Nanobody recognition of a phosphoenolpyruvate carboxykinase domain protein

The starting design is a nanobody that sits against a helical stretch near the C-terminus of its target, a phosphoenolpyruvate carboxykinase C-terminal P-loop domain-containing protein. Every structure and outcome described here is a computer prediction, untested by experiment.

Target sequence: MTKKRPEGKVINWKGEVWDPSMGDDKTPLAHPNSRFTVSVDQCPAKDPAWDDPNGVPISAIIFGGRRETTVPLVFQTKDWNHGVLVGATVASEKTAAAEGADVGQLRFDPFAMLPFAGYNMGDYFNHWLSMPDRVKDSSKLPKIFHVNWFRKDTEGKFMWPGFGENSRVLKWIVDRLEHPEDKNLYESTPIGFVPKPESLDLSGIENEVKGGVMEKLLKVDNESYLSEVGKARGYFERFGERFPAKLTKELDDLEYRLRRNEGI

Starting nanobody sequence: QVQLQESGGGLVQAGGSLRLSCAASGSDKIFYAMDWDRQAPGKQRELVATIFDDGKTEYADSVKGRFTISRDNAKNTVYLQMNSLKPEDTAVYYCNAVDRPRPGKWIDYWGQGTQVTVSS

Co-folded model of the target and the binder:
């Protein structure tokens, strides 16, 4: 959505005619939750191969949810099945305005697809888990990452500047894809690979992330994550007998790593 | 009554090798994982190596490429082959068997430890 007001006559989201000559520059022309698409031809960085009939490789899948505590700025999963667990446990903290209920509770939204799922979620989980069996070389499967730009300090302020600065996180993801053996890029933790602070390009935002902010954003707190495991295990009970044993195993393996402080 | 018995510790010169064994008795089940931990004087206990029930292994960075964990399920015994030993590897080495009777429930069994001393 653009914030620039149109220069000619439009029909707003309520179906009412709006015209710049009316002098009304306050009435919203689009619904706050509006979704729309644009032609890829409007992107000046469009790759000419975007519509290759042979397809284009997908190198990474990035999940994320709005989390005020615990979940680091970014981490990479160890392999596909671990990545599927992370996708299956995507959650955001509820807000009173959006959720109509208790603030601070988690809304689980597996793969960010729960509102759109057209069939049993257990079958959907099994479909994700089947991908290694469908390829000749499982090392070519996309790498799976999780991002969280919504950490807050004890005063309720966002710890990460967000917006355009999120590109620094995306650069780290690209660096991981291009240099998987570079141990200067990451620490191995029970939840996955987390950036070493020096591997993020923080130039120009030093004041926004000073005072130990990056240490907090990248820290893995095993006890807090054990609580996360408990919540995820409880959530998974709703899927019944179709829930994949492979995801239960990944959750058990995560719990083990957290208990033993073992990296991946 | 699960009991773990370590053996194979001792004194060795730097660059040498030792093989630790940990025999589990009192149960025929395959544990979720079997671990080797170590604790040097004045330091915190450190997880060194793990072997899981599916045969996967994990190692601390400080020992990768030098130590190898393996399991003989018929003997209910786990081994730690330690090569290219350094004085920094001097510690008491503990075996741990990790049981998970149900999701979210964890039981640890510990051995008494065996001393490994690596001389300069």
């Amino acid at each position: 959505m653009t914030k620039k007001r149109p220069e000619g006559k439009v029909i707003n989201w309520k179906g009412e005619v709006w015209d710049p000559s009316m002098g009304d520059d306050k009435t919203p022309l689009a619904h706050p939750n509006s979704r729309f698409t644009v032609s890829v031809d409007q992107c000046p960085a469009k790759d000419p191969a975007w519509d290759d009939p042979n397809g284009v490789p997908i190198s990474a899948i990035i999940f994320g949810g709005r989390r005020e505590t615990t979940v680091p700025l970014v981490f990479q999963t160890k392999d596909w099945n671990h990545g599927v667990l992370v996708g299956a446990t995507v959650a955001s903290e509820k807000t009173a305005a959006a959720e109509g209920a208790d603030v601070g509770q988690l809304r689980f939204d597996p793969f960010a697809m729960l509102p759109f799922a057209g069939y049993n979620m257990g079958d959907y989980f099994n479909h994700w888990l089947s991908m290694p069996d469908r390829v000749k070389d499982s090392s070519k499967l996309p790498k799976i990452f999780h991002v969280n730009w919504f950490r807050k300090d004890t005063e309720g302020k966002f710890m990460w500047p967000g917006f355009g600065e999120n590109s620094r996180v995306l650069k780290w993801i690209v660096d991981r894809l291009e240099h998987p053996e570079d141990k200067n890029l990451y620490e191995s933790t029970p939840i996955g690979f987390v950036p070493k602070p020096e591997s993020l390009d923080l130039s120009g935002i030093e004041n926004e992330v000073k005072g130990g902010v990056m240490e907090k954003l990248l820290k893995v707190d095993n006890e807090s994550y054990l609580s996360e495991v408990g919540k995820a295990r409880g959530y998974f009970e709703r899927f019944g007998e179709r829930f994949p044993a492979k995801l239960t195993k990944e959750l058990d393996d995560l719990e083990y790593r957290l208990r033993r402080n073992e990296g991946i | 009554q699960v009991q773990l018995q370590e053996s194979g510790g001792g004194l060795v010169q730097a660059g040498g090798s030792l093989r630790l064994s940990c025999a589990a008795s009192g149960s025929d089940k395959i544990f979720y994982a079997m671990d080797w931990d170590r604790q040097a004087p004045g330091k915190q206990r450190e997880l060194v190596a793990t072997i899981f029930d599916d045969g996967k292994t994990e190692y601390a960075d400080s020992v990768k490429g030098r130590f190898t964990i393996s399991r003989d399920n018929a003997k209910n015994t786990v081994y730690l082959q330690m090569n290219s030993l350094k004085p920094e590897d001097t510690a008491v080495y503990y075996c741990n068997a990790v049981d998970r009777p149900r999701p979210g429930k964890w039981i640890d069994y510990w051995g008494q430890g065996t001393q490994v001393t690596v001389s300069s």

Residues are numbered sequentially along each chain rather than by an antibody scheme, so any number above 120 belongs to the target.

The site centres on target Y256, which is surrounded by nanobody Y32 and A33 of CDR1, F52 of CDR2, and V98 and W106 of CDR3, and is hydrogen bonded to D35 and T50. Target R260 forms salt bridges with D35 and framework D37, hydrogen bonds to N96 and lies against framework L47. From CDR3, R100 pairs with target D252, D108 pairs with R259, and P103 rests on R233. Y32 hydrogen bonds to target D253, while E58 lies beside the loop residue E262. Each variant is made from, and compared with, the best design so far, called the working design.

1. For P103A, predicted binding to the target is much lower. The proline in CDR3 leans on target R233, whereas alanine finds no lasting partner. Further along the loop, W106 loses its hydrogen bond to E255 and D108 its salt bridge with R259. Proline restricts the backbone, so these losses suggest that it helps hold CDR3 in shape. The starting design remains the working design.

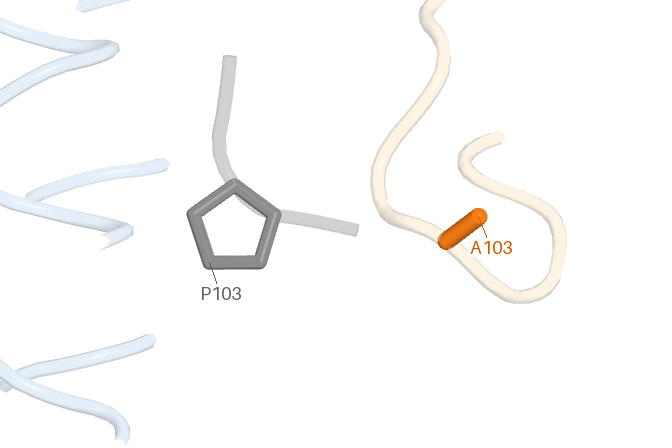
P103A, with the old binder laid onto the new pose, the old side chain gray and the new one orange; target residues, blue in the close-ups, are too distant to be drawn here. Dashes in these pictures mark polar contacts in a single prediction; the text goes by what most predictions agree on, which may be fewer bonds.

2. According to the model, R100Y probably lowers affinity sharply. R100, in CDR3, lies along target D252 and forms a salt bridge with it. With tyrosine there, the nanobody cannot be placed reliably. A neutral, rigid ring is presumably a poor substitute for a flexible cation beside this acidic part of the helix, and the arginine stays.

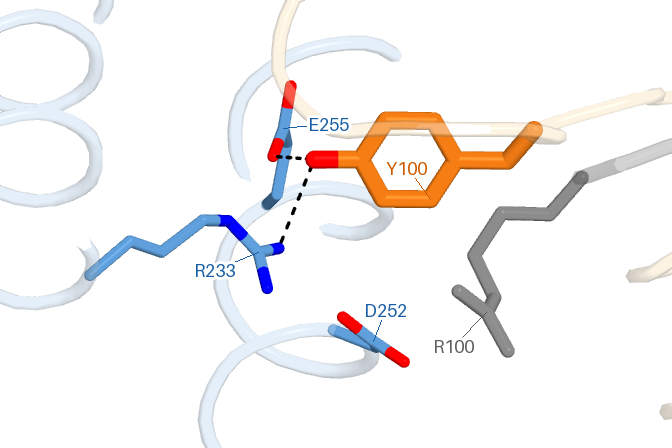
R100Y with target R233, D252 and E255.

3. With T50Y+W106E, computed affinity worsens greatly. T50 in CDR2 hydrogen bonds to target Y256, while W106 in CDR3 spreads across D252, E255, Y256 and R259 and hydrogen bonds to E255. The variant has no dependable binding geometry. Tyrosine may crowd Y256, and glutamate would bring negative charge toward two target carboxylates, but the two effects cannot be separated. Neither mutation is kept.

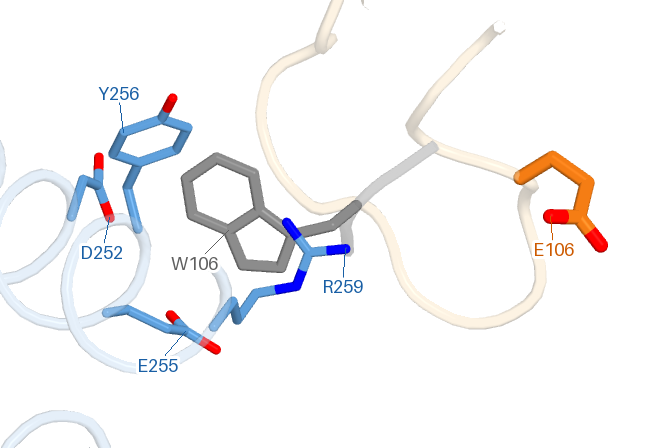
W106E, with the variant laid onto the earlier design's pose, beside target D252, E255, Y256 and R259.

4. The V98F variant is predicted to bind less tightly than the working design. Valine at this CDR3 position touches target Y256, and phenylalanine keeps that contact while also reaching R260. The contacts alone do not explain the decline, although a large ring may fit awkwardly in so enclosed a spot. Valine is retained.

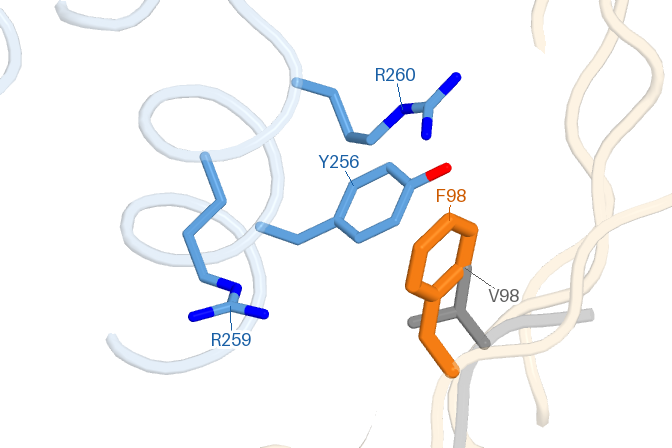
V98F with target Y256, R259 and R260.

5. D35E+P103T appears to hurt binding in the prediction. The longer E35 in CDR1 preserves the hydrogen bond to target Y256 and the salt bridge with R260, and also presses against Y256. T103 gives up the proline's contact with R233. New salt bridges join nanobody D53 to K249, R100 to E255 and D108 to R260, but D37 no longer pairs with R260, V98 leaves Y256, and R100 stops lying along D252. The new pairs apparently fail to make up for the disturbance, which either mutation could cause. Both are dropped.

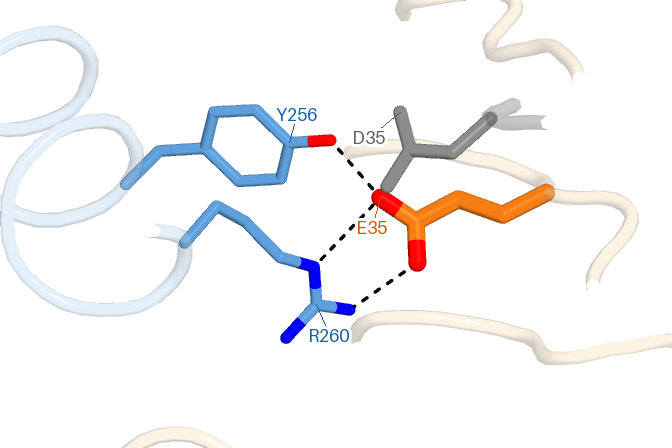
D35E with target Y256 and R260.

6. For D35I+V98N, modelled binding is far lower. In the working design D35 makes polar contacts with target Y256 and R260, and V98 offers Y256 a nonpolar surface. The variant reverses the character of both positions, and its placement on the target is uncertain. Isoleucine cannot hydrogen bond through its side chain, and asparagine is costly to bury, so either could be responsible. The working design is unchanged.

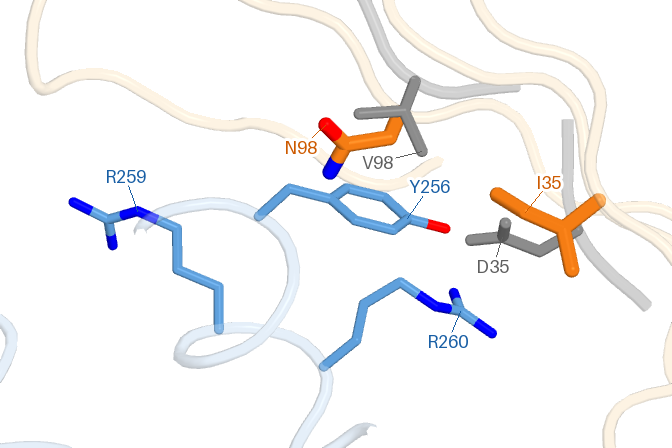
D35I+V98N with target Y256, R259 and R260.

7. According to the model, E58V+W106Y probably raises affinity. E58 in CDR2 holds its negative charge close to target E262, and valine keeps the contact without the like charge. Y106 no longer covers D252 as tryptophan does, but still lies over E255, Y256 and R259 and hydrogen bonds to E255. Elsewhere, Y32 gains a hydrogen bond to the D252 backbone, nanobody D53 and D54 engage K249, and T50 loses its hydrogen bond to Y256. Relief of repulsion is a plausible contributor, though neither mutation is tested alone. This variant becomes the working design.

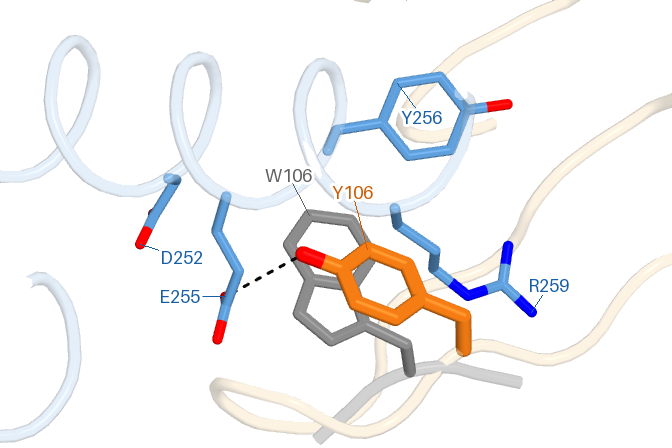
W106Y with target D252, E255, Y256 and R259.

8. With F52Y+Y106E, predicted affinity falls steeply. F52 in CDR2 sits against target D253 and Y256, and Y106 covers the neighbouring helix surface. No trustworthy arrangement emerges for the variant. The added hydroxyl at 52 may lack room, while glutamate at 106 again replaces a broad side chain with an acid near E255. Both variants containing E106 fare badly, but each carries a second mutation. F52 and Y106 stay.

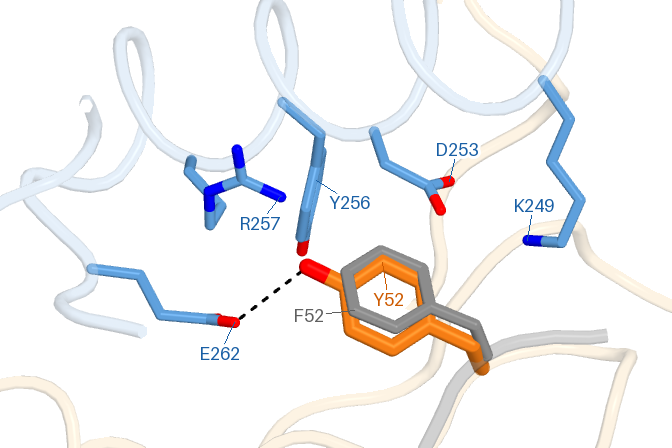
F52Y with target K249, D253, Y256, R257 and E262.

9. The D35N+N96F variant is expected to bind far more weakly than the working design. N35 keeps the hydrogen bond to target Y256 but cannot form the salt bridge with R260. In CDR3, N96 now only grazes Y256 and R260, whereas F96 rests against R260. T50 moves into contact with Y256, but K56 loses a salt bridge with target E250, and both Y106 and the G104 backbone lose hydrogen bonds to E255. The added packing seems not to offset the polar losses, and this pair alone cannot show which mutation is at fault. Neither is carried forward.

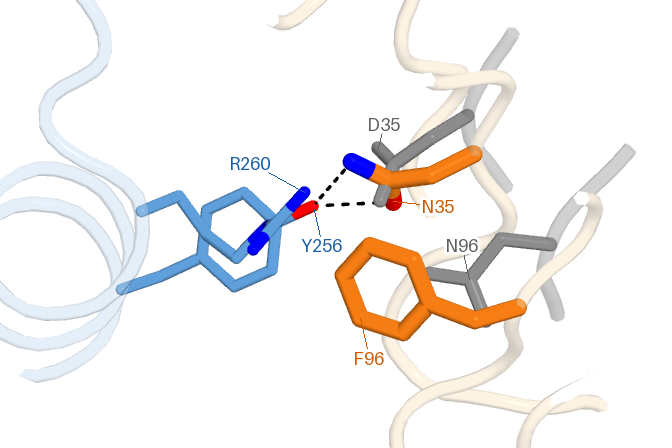
D35N+N96F with target Y256 and R260.

10. Y32R+D54T seems to hurt modelled binding severely. Y32 in CDR1 touches target Y256 and hydrogen bonds to D253 and to the backbone of D252 and D253. D54 in CDR2 pairs with K249, although it also lies near the like-charged D253. The model cannot settle on a position for the variant. Arginine might look well matched to the target's aspartates, but it sacrifices the ring, and threonine sacrifices a salt bridge. Either loss may matter, and both mutations are discarded.

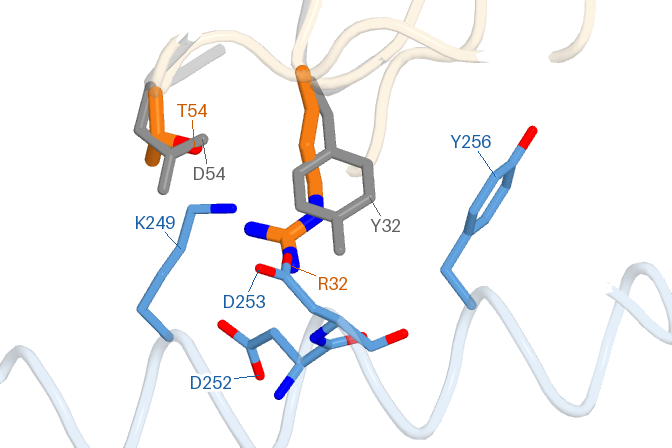
Y32R+D54T, with the variant laid onto the earlier design's pose, beside target K249, D252, D253 and Y256.

11. For F52L+Y106R, computed binding is much lower. Both aromatic residues border target Y256 in the working design, and without them the complex is poorly defined. Leucine offers less flat surface than phenylalanine, and arginine at 106, though complementary to E255, would approach the positive R259. The blame cannot be divided, and the working design stands.

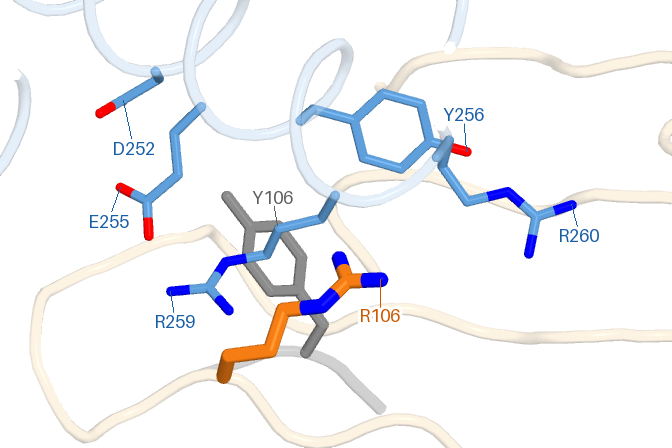
Y106R with target D252, E255, Y256, R259 and R260.

12. According to the model, Y106L probably leaves affinity about the same. Leucine cannot make the tyrosine's hydrogen bond to target E255, but it still covers E255 and Y256, and its backbone hydrogen bonds to R259. The nanobody shifts: T50 regains its bond to Y256, the G104 backbone bonds to D252, and framework W110 meets R260. In exchange, Y32 loses the D252 backbone, and D53 and D54 lose their hold on K249. Position 106 thus appears to need nonpolar bulk more than a ring. With no clear gain, tyrosine stays.

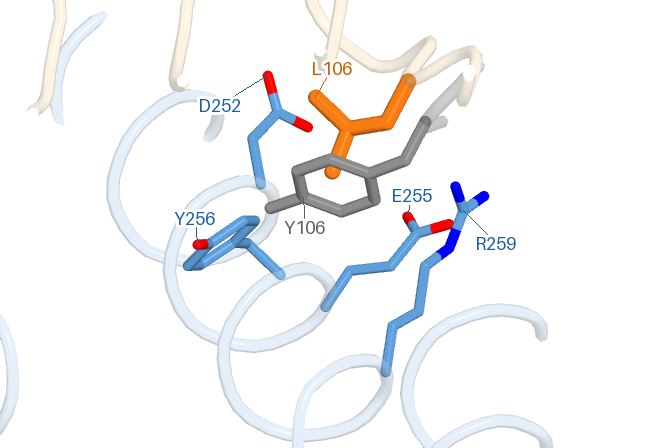
Y106L, with the old binder laid onto the new pose, beside target D252, E255, Y256 and R259.

13. With D35N alone, predicted affinity worsens greatly. Asparagine retains the hydrogen bond to target Y256 but loses the link to R260. A plausible reading is that the amide occupies as much room as aspartate while doing nothing for the arginine. This mutation could by itself account for the decline in variant 9, so the effect of N96F remains unknown. It is not adopted.

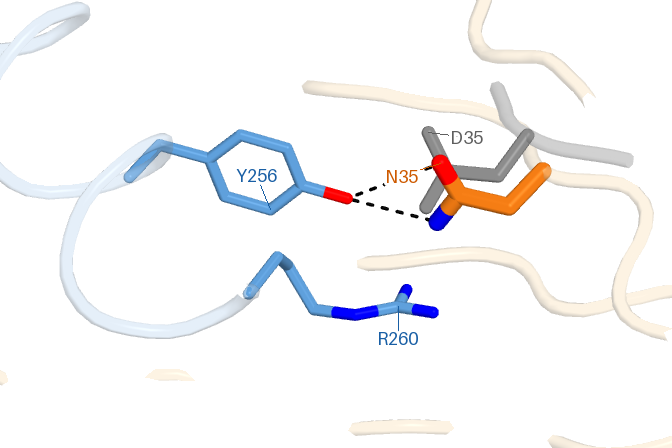
D35N with target Y256 and R260.

14. The D35S variant is predicted to bind more tightly than the working design. Serine gives up both the salt bridge and the hydrogen bond to target Y256, but its hydroxyl bonds to R260. T50 now lies against Y256 and hydrogen bonds to it, and R100 bonds to the D252 backbone. Y32 loses its own bond to that backbone, D53 its salt bridge with K249, and D54 its packing against K249. Charge at 35 is evidently dispensable. Unlike asparagine, serine still engages R260, and its small size may let the neighbours settle around Y256 while D37 supplies the countercharge. D35S is carried forward.

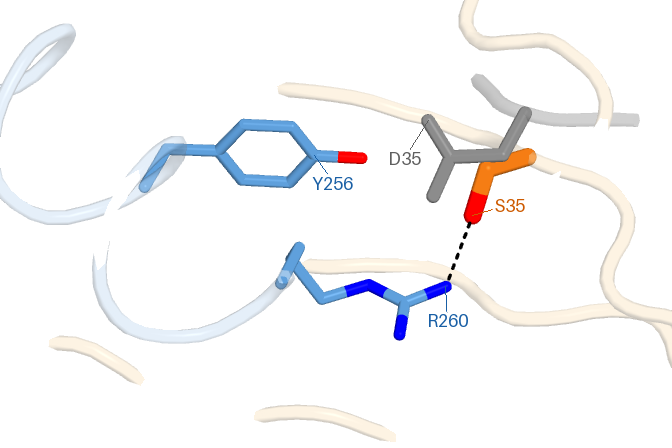
D35S with target Y256 and R260.

The best design overall is D35S+E58V+W106Y. It is predicted to bind far better than the starting design, and its interface is modelled with confidence.

Final nanobody sequence: QVQLQESGGGLVQAGGSLRLSCAASGSDKIFYAMSWDRQAPGKQRELVATIFDDGKTVYADSVKGRFTISRDNAKNTVYLQMNSLKPEDTAVYYCNAVDRPRPGKYIDYWGQGTQVTVSS

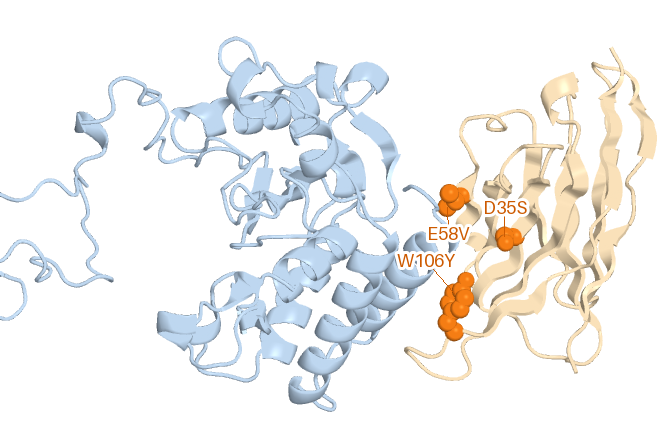
The whole final complex, with the target pale blue, the binder pale orange and the side chains that differ from the start shown as orange spheres.

The predictions favor a binder that encloses target Y256 and gives R260 polar partners. Around Y256, they favor aromatic Y32 and F52, compact A33, T50 and V98, and a bulky neutral residue at 106, where tyrosine and leucine perform alike. For R260, the favored arrangement is a small hydroxyl side chain at 35 and an acid at 37, with L47, N96 and W110 lying alongside. At the edges, the best design has arginine at 100 for target D252 and E255, aspartate at 54 for K249, neutral valine at 58 beside E262, and proline at 103, now against T248 and probably shaping CDR3.

The predictions disfavor asparagine at 35, phenylalanine at 98, tyrosine at 100 and alanine at 103. More tentatively, since these changes occur only in pairs, they argue against a charge at 106, an acid facing E262, a large ring at 50, and replacing Y32 or F52. Added contacts are no guarantee of improvement here, and a good fit around Y256 and R260 appears to matter more than an extra salt bridge.